Mutating a minibinder against a HigA antidote protein

Our target is the HigA family addiction module antidote protein from the Vibrio harveyi group.

Target sequence: MRSTKRKPCTVGEVLKLEFLEPLKISNADLAKAIGAHRNTVSNIINGKTALTSDLANKLAAALGNTPEFWLNIQHAVDVWDSKNTFEMTQKNIVPLVKLDSSMLAGGYALA

Starting binder sequence: SEFFRDARDPREILRLFLEQAEGMDRLEAAIGHLALGKALREAYEESGDPEARRLFERYDAHRRELGEKYLATSPEYIERMLRAARELLR

The two are predicted to dock like this:
């Protein structure tokens, strides 16, 4: 069940439900305010693109919060996604660093 | 997102949220109440438990009613949603 931990709110969900809808700001209004194409705004809302630092700066400037607020939201989503996909990725990659249980236990030959 | 850890019981979800709510600023609280609603919906959908359904539906009804009068980031909205969460836990 660890790999099925609750998915955090996405940047798109927070942007749409906590800012755009309550403030009655359209995707087009936001895109104009931040100098972005309308598709940029819709793509982040629909989860099609990940947040960049540039976009985080622009959202923060437009909406009166901090880039860290947006980046921390995206980071939580990325960590959640990584936790749910890491075992599959790990199975397909030969490690360059081989840490066996004796090394993780801080010593040699714990047998 | 980590507000609720692995909690699946709606009353534990509410308790964990309320424990952390005191330390949130207004933006964190706004995200937190959205995350709470999402967690309560998931608890109902996973279990099919009528109690979980009732808790979600009451919470969501408060959210919708308050959204007609207050912005989700306003102090008034956040305070009333926290009150609603406490009342649901009773």
């Amino acid at each position: 069940m660890r790999s099925t931990k609750r998915k955090p709110c996405t940047v798109g969900e927070v942007l749409k439900l906590e800012f755009l809808e309550p403030l009655k700001i359209s995707n087009a209004d936001l895109a104009k305010a931040i100098g972005a194409h309308r598709n940029t705004v819709s793509n982040i809302i629909n989860g099609k693109t990940a947040l960049t630092s540039d976009l985080a700066n622009k959202l923060a400037a437009a909406l009166g919060n901090t880039p860290e607020f947006w980046l921390n939201i995206q980071h939580a989503v990325d960590v959640w996604d990584s936790k749910n996909t890491f075992e599959m990725t790990q199975k397909n990659i030969v490690p360059l660093v081989k840490l066996d249980s004796s090394m993780l236990a801080g010593g040699y030959a714990l047998a | 997102s980590e507000f609720f850890r692995d909690a699946r019981d709606p009353r534990e979800i509410l308790r964990l949220f309320l424990e952390q709510a005191e330390g949130m600023d207004r933006l964190e609280a706004a995200i937190g109440h959205l995350a709470l609603g999402k967690a309560l919906r998931e608890a109902y959908e996973e279990s099919g438990d009528p109690e979980a359904r009732r808790l979600f539906e009451r919470y969501d009804a408060h959210r919708r009613e308050l959204g007609e009068k207050y912005l989700a980031t306003s102090p008034e909205y956040i305070e009333r949603m926290l009150r609603a969460a406490r009342e649901l836990l009773r």

Every structure and effect on binding here is a computed prediction, presumably a sensible guess, and none has been measured.

We begin with two binder mutations, L27D and A72Y. Leu27, in helix 2, rests against the target's Phe69, while the loop residue Ala72 just grazes the target's Glu18. This mutant is predicted to bind worse, so the starting design remains our incumbent, the best so far. No reliable binding arrangement emerges. A short, charged aspartate may suit the aromatic ring poorly, or the tyrosine may be too bulky.

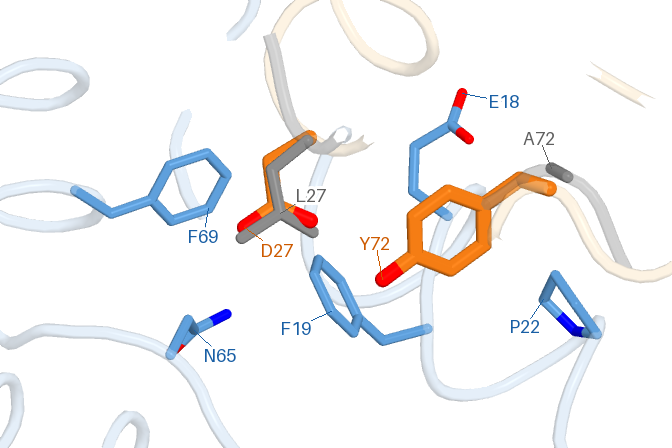
A72Y and L27D laid onto the earlier pose, with old side chains gray, new ones orange, and target Glu18, Phe19, Pro22, Asn65 and Phe69 blue. These views use one predicted model apiece and draw its polar contacts as dashes; the description keeps to bonds found in a majority of the models.

Next comes A35R, at a helix 2 alanine that lightly brushes the target's Cys9. Predicted affinity is lower. The binder cannot be placed with confidence, and a plausible reading is that a long, charged arginine does not fit where a methyl group sat.

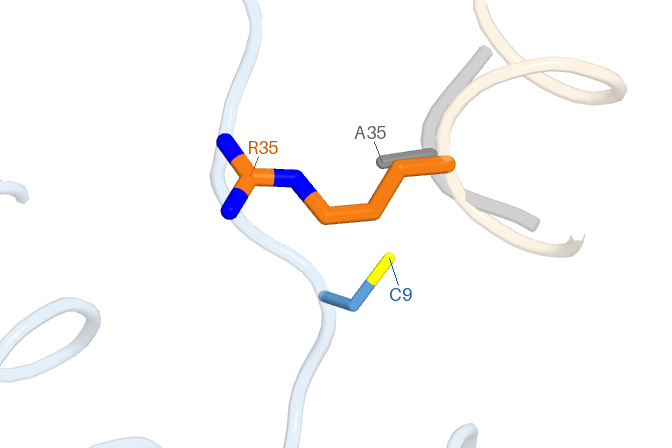
A35R beside the target's Cys9.

Now take R8D with L27E. The binder's loop residue Arg8 skims target Thr4, and Leu27 lies on target Phe69. The pair is predicted to boost binding and becomes the incumbent. Asp8 forms salt bridges with target Lys5 and Arg6, Glu27 still leans on Phe69, and binder Arg5 gains contacts with target Arg6 and Pro8. An acid plausibly suits this basic stretch better than arginine does, though we cannot credit either mutation separately.

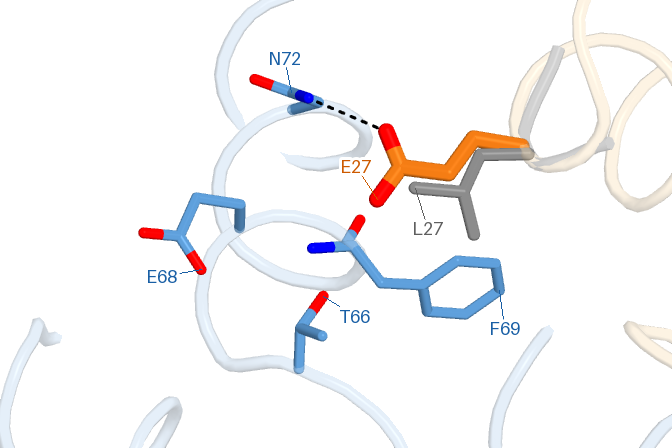
L27E near target Thr66, Glu68, Phe69 and Asn72, with the old binder laid onto the new pose.

What about R5D with E42R? The binder's loop residue Arg5 hydrogen-bonds to target Arg6 and lies against it and Pro8, while Glu42 in helix 2 makes a salt bridge with that same arginine. The result is a large predicted loss, with no trustworthy pose. E42R puts like charges together, which could explain it, but Arg5 is removed at the same time.

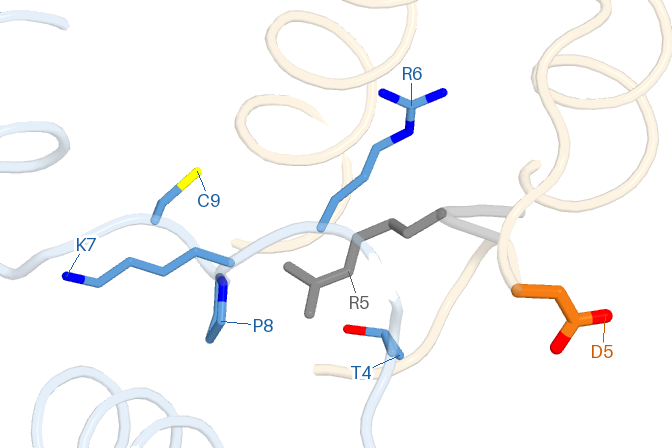
R5D laid onto the earlier pose, near target Thr4, Arg6, Lys7, Pro8 and Cys9.

Another mutant replaces the same Arg5, through R5E, and adds L34I. Leu34, in helix 2, sits among the target's Cys9, Val14, Leu17 and Glu18. This one is expected to be a stronger binder, and both mutations carry forward. Glu5 has no lasting contact, while Ile34 touches target Val14, Glu18 and Phe69. Binder Ala30 now meets Phe69 as Glu27 leaves it, and binder Thr73 picks up target Asn65. The branched isoleucine may seat the helix better, although its effect is not separated from that of R5E.

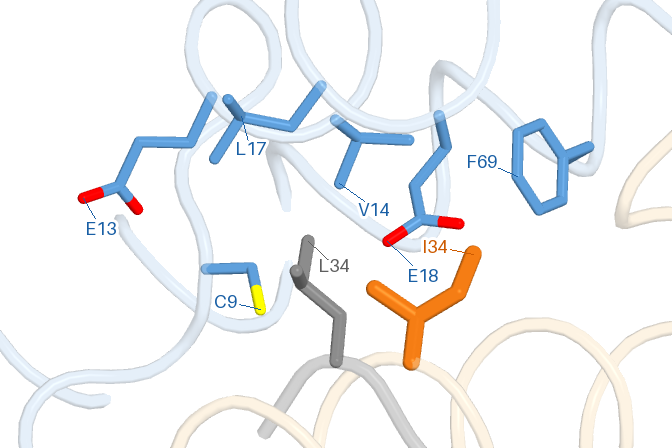
L34I among target Cys9, Glu13, Val14, Leu17, Glu18 and Phe69.

We turn to T73V, at the binder loop threonine that lies against target Asn65 and Phe69. Predicted affinity is far lower, and no dependable complex is found. Valine is nearly the same shape as threonine, with a methyl in place of the hydroxyl, so the hydroxyl probably matters, perhaps in shaping the loop. The contacts alone do not tell us why.

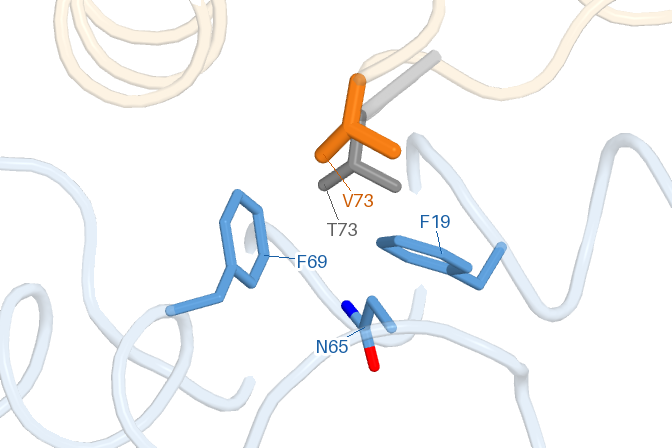
T73V with target Phe19, Asn65 and Phe69.

Consider K38R with R63S. Lys38, in helix 2, hydrogen-bonds to the backbone of target Lys7 and Pro8, touches Cys9 and pairs with Glu13. Arg63, in helix 3, hydrogen-bonds to the backbone of target Leu17 and forms a salt bridge with Glu18. The mutant is predicted to bind far worse, and its placement is uncertain. Serine is probably too short to replace Arg63, and arginine's broad tip may not fit the lysine site.

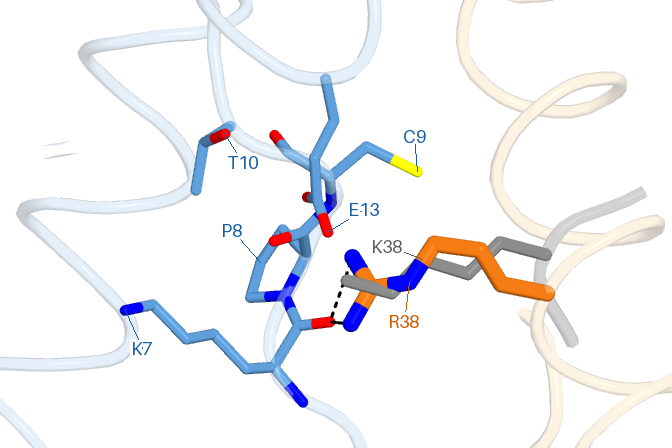
K38R near target Lys7, Pro8, Cys9, Thr10 and Glu13.

With E27M we return to helix 2, where the incumbent's Glu27 now hydrogen-bonds to target Thr66. This is a predicted gain, and Met27 joins the incumbent. The methionine lies across the target's Glu68, Phe69 and Asn72. A flexible, nonpolar chain likely covers the aromatic ring better, and it also removes a negative charge near Glu68.

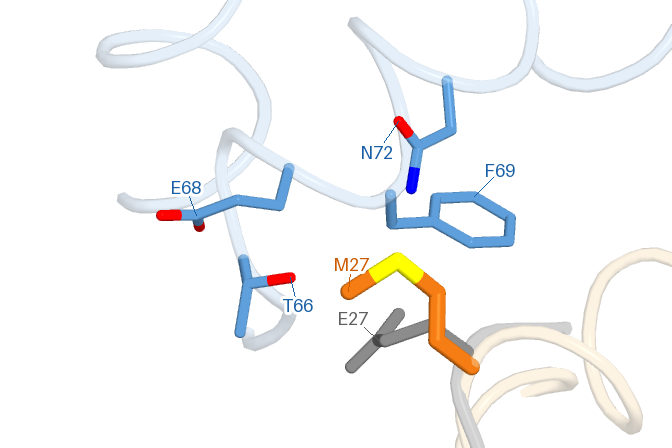
E27M with target Thr66, Glu68, Phe69 and Asn72.

Now we pair A35M with K38R, both in helix 2. Ala35 makes only glancing contact with target Cys9, and Lys38 engages target Lys7, Pro8, Cys9 and Glu13. The pair is predicted to diminish binding sharply. Met35 reaches Pro8 and Cys9, while Arg38 keeps most of the lysine's partners but lacks the hydrogen bond to Pro8. These modest changes hardly explain so large a drop, though two bigger side chains may crowd the target's loop.

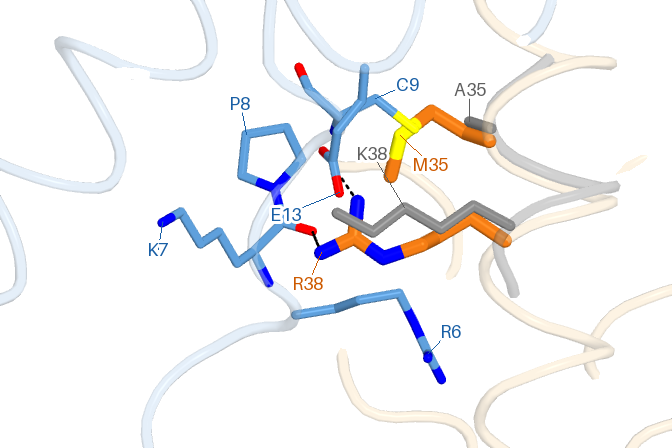
K38R and A35M beside target Arg6, Lys7, Pro8, Cys9 and Glu13.

The next mutant carries A39Q and G67W. Ala39, in helix 2, rests on target Arg6, and Gly67, in helix 3, is just within reach of target Pro22. It is expected to be a much weaker binder. With no convincing pose to inspect, we can only infer that one or both small residues sit where there is little spare room.

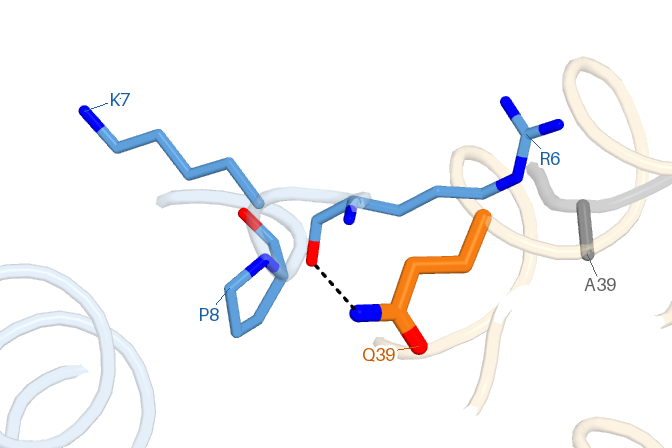
A39Q near target Arg6, Lys7 and Pro8.

F3R changes a phenylalanine in the binder's opening loop that has no consistent contact with the target. Predicted affinity is about the same, and the incumbent stays. Arg3 touches target Thr4 and hydrogen-bonds to the backbone of Arg6, which binder Glu5 and Asp6 also engage. Meanwhile binder Glu2 loses a salt bridge to target Lys83, and binder Ala39 leaves Arg6, so gains and losses may cancel.

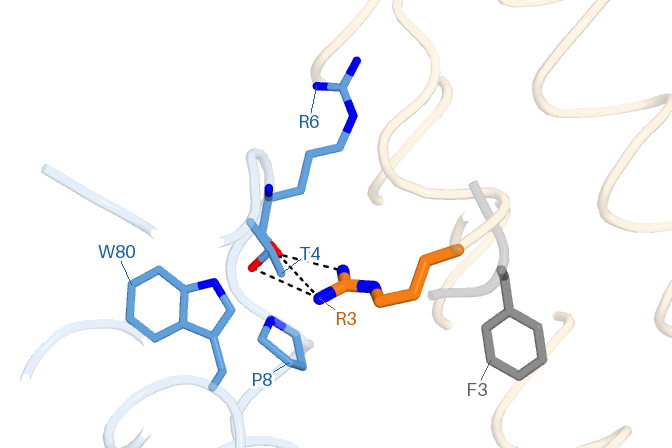
F3R with target Thr4, Arg6, Pro8 and Trp80.

Then we have two loop mutations, D6G and T73A. Asp6 touches target Thr4 and hydrogen-bonds to the backbone of Lys5, while Thr73 sits against target Asn65 and Phe69. The predicted loss is large, and the binder finds no clear position. Removing the threonine hydroxyl again accompanies a steep drop, but glycine could also loosen the opening loop.

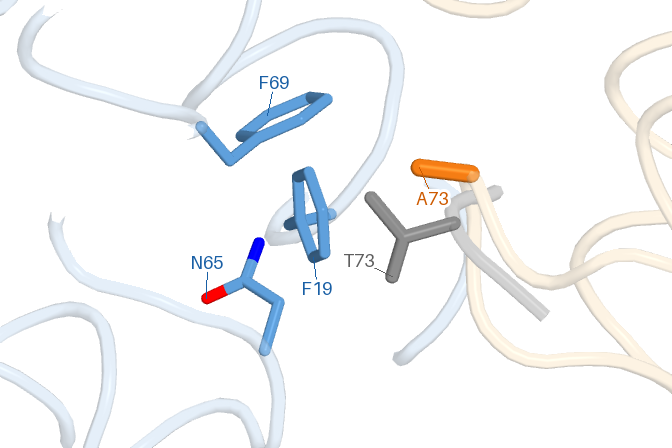
T73A beside target Phe19, Asn65 and Phe69.

E46D shortens a helix 2 glutamate that has no stable target partner in the incumbent. Predicted binding is essentially unchanged, and we keep Glu46. The aspartate finds no partner either, so preserving the charge at the edge of the interface probably disturbs little.

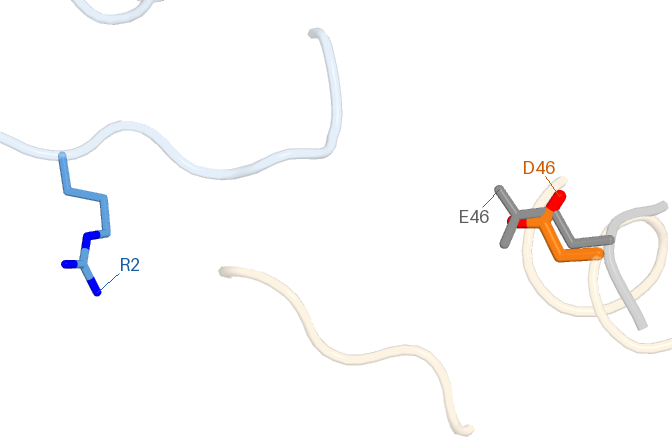
E46D and the target's Arg2.

Now consider M27L with E79R. Met27 covers target Glu68, Phe69 and Asn72, whereas Glu79, in helix 4, makes no regular target contact. The mutant is predicted to bind about as well as the incumbent, which stays. Leu27 retains Glu68 and Phe69 without Asn72, and Arg79 remains unengaged. This suggests that nonpolar cover for Phe69 matters more than methionine's extra reach.

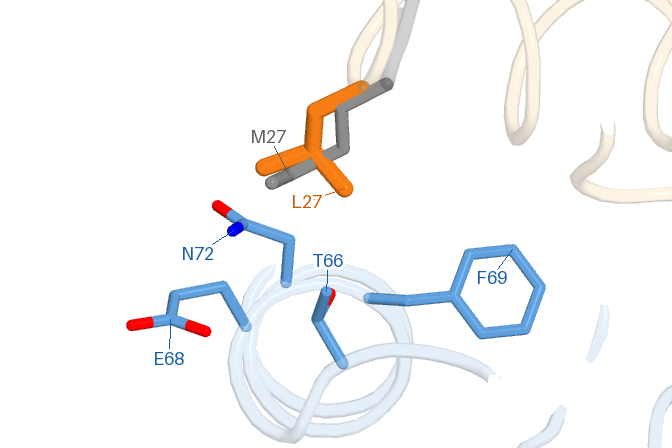
M27L near target Thr66, Glu68, Phe69 and Asn72.

We next combine F3R with E42D. Binder Phe3 has no persistent contact, and Glu42 holds its salt bridge to target Arg6. The combination is predicted to bind better and becomes the incumbent. Arg3 rests on target Thr4, Asp42 lies against Arg6 without the salt bridge, and binder Glu5 gains contacts with both target residues. Binder Lys38 settles against target Pro8 and gives up Glu13. Since F3R alone made little difference, the shorter acid seems to matter, by itself or together with Arg3, perhaps by letting the target's loop settle differently.

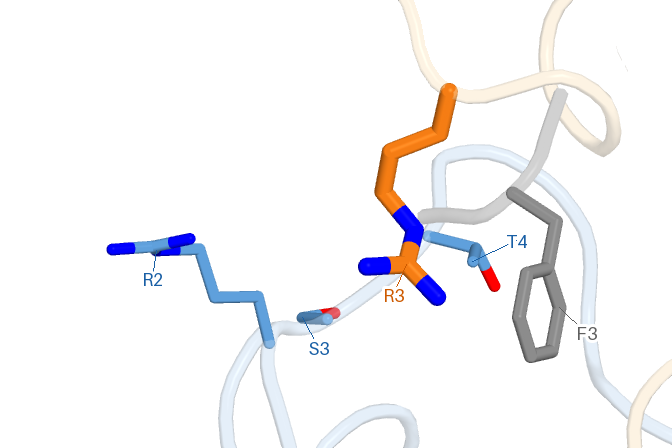
F3R beside target Arg2, Ser3 and Thr4.

Take K38Y with R63F. Lys38 now lies against target Pro8 and Cys9, while Arg63 hydrogen-bonds to the backbone of target Leu17 and touches Glu18. Predicted affinity is far lower. Tyr38 meets target Arg6 and hydrogen-bonds to Glu13, but Phe63 finds no lasting partner. The whole binder shifts, and its Asp6, Ala7 and Asp8 lose polar links to target Lys5 and Arg6. Rigid rings probably substitute poorly for flexible, basic side chains at one or both sites.

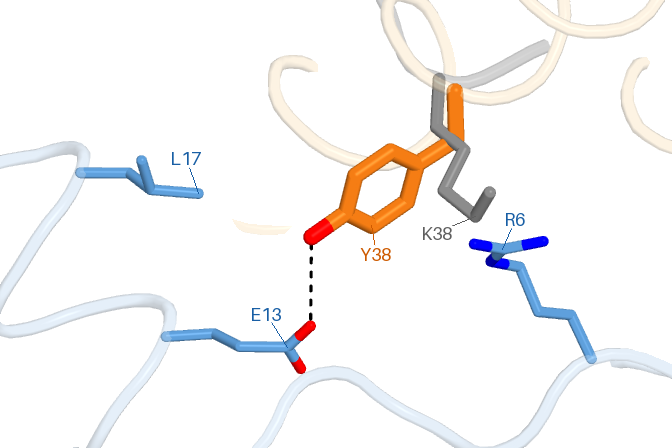
K38Y near target Arg6, Glu13 and Leu17, with the old binder laid onto the new pose.

The best design overall is therefore the incumbent carrying F3R, R5E, R8D, L27M, L34I and E42D. It is predicted to bind far better than the start, with a confidently modelled interface.

Final binder sequence: SERFEDADDPREILRLFLEQAEGMDRMEAAIGHIALGKALRDAYEESGDPEARRLFERYDAHRRELGEKYLATSPEYIERMLRAARELLR

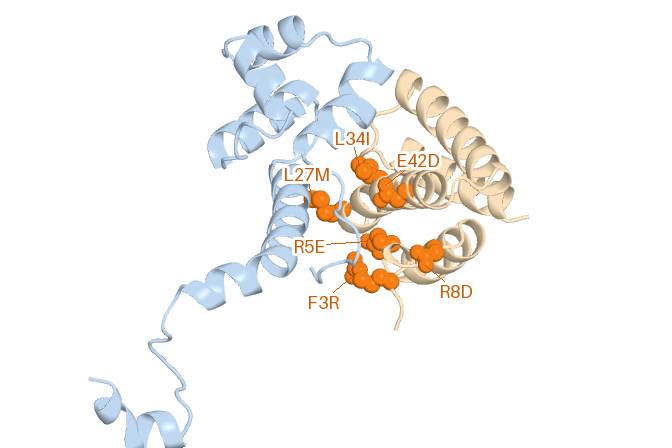
The whole final complex, with the target pale blue, the binder pale orange and side chains that differ from the start as orange spheres.

So what does this target want? The predictions favor a nonpolar face on binder helix 2, with methionine or leucine at 27, Ala30, Ile31 and Ile34 gathered around target Phe69 and extending to its Val14 and Ile73. Beside them, binder Leu71 covers target Phe19 and Leu23, and binder position 73 favors threonine even over the similar valine.

For the target's basic loop around Lys5 and Arg6, the predictions favor backbone hydrogen bonds from the binder's opening loop and acidic binder side chains: Asp6, Asp8, Asp42 and Glu46, which does reach Arg6 in the final complex. They also favor keeping binder Lys38 against target Pro8 and Cys9, and binder Arg63 against target Leu17 and Glu18.

On the binder, they argue against arginine at 35 and against losing the hydroxyl at 73. More tentatively, because these mutations came in pairs, they discourage aspartate at 27, a positive charge at 42, added bulk at 39, 67 or 72, and replacing Lys38 or Arg63.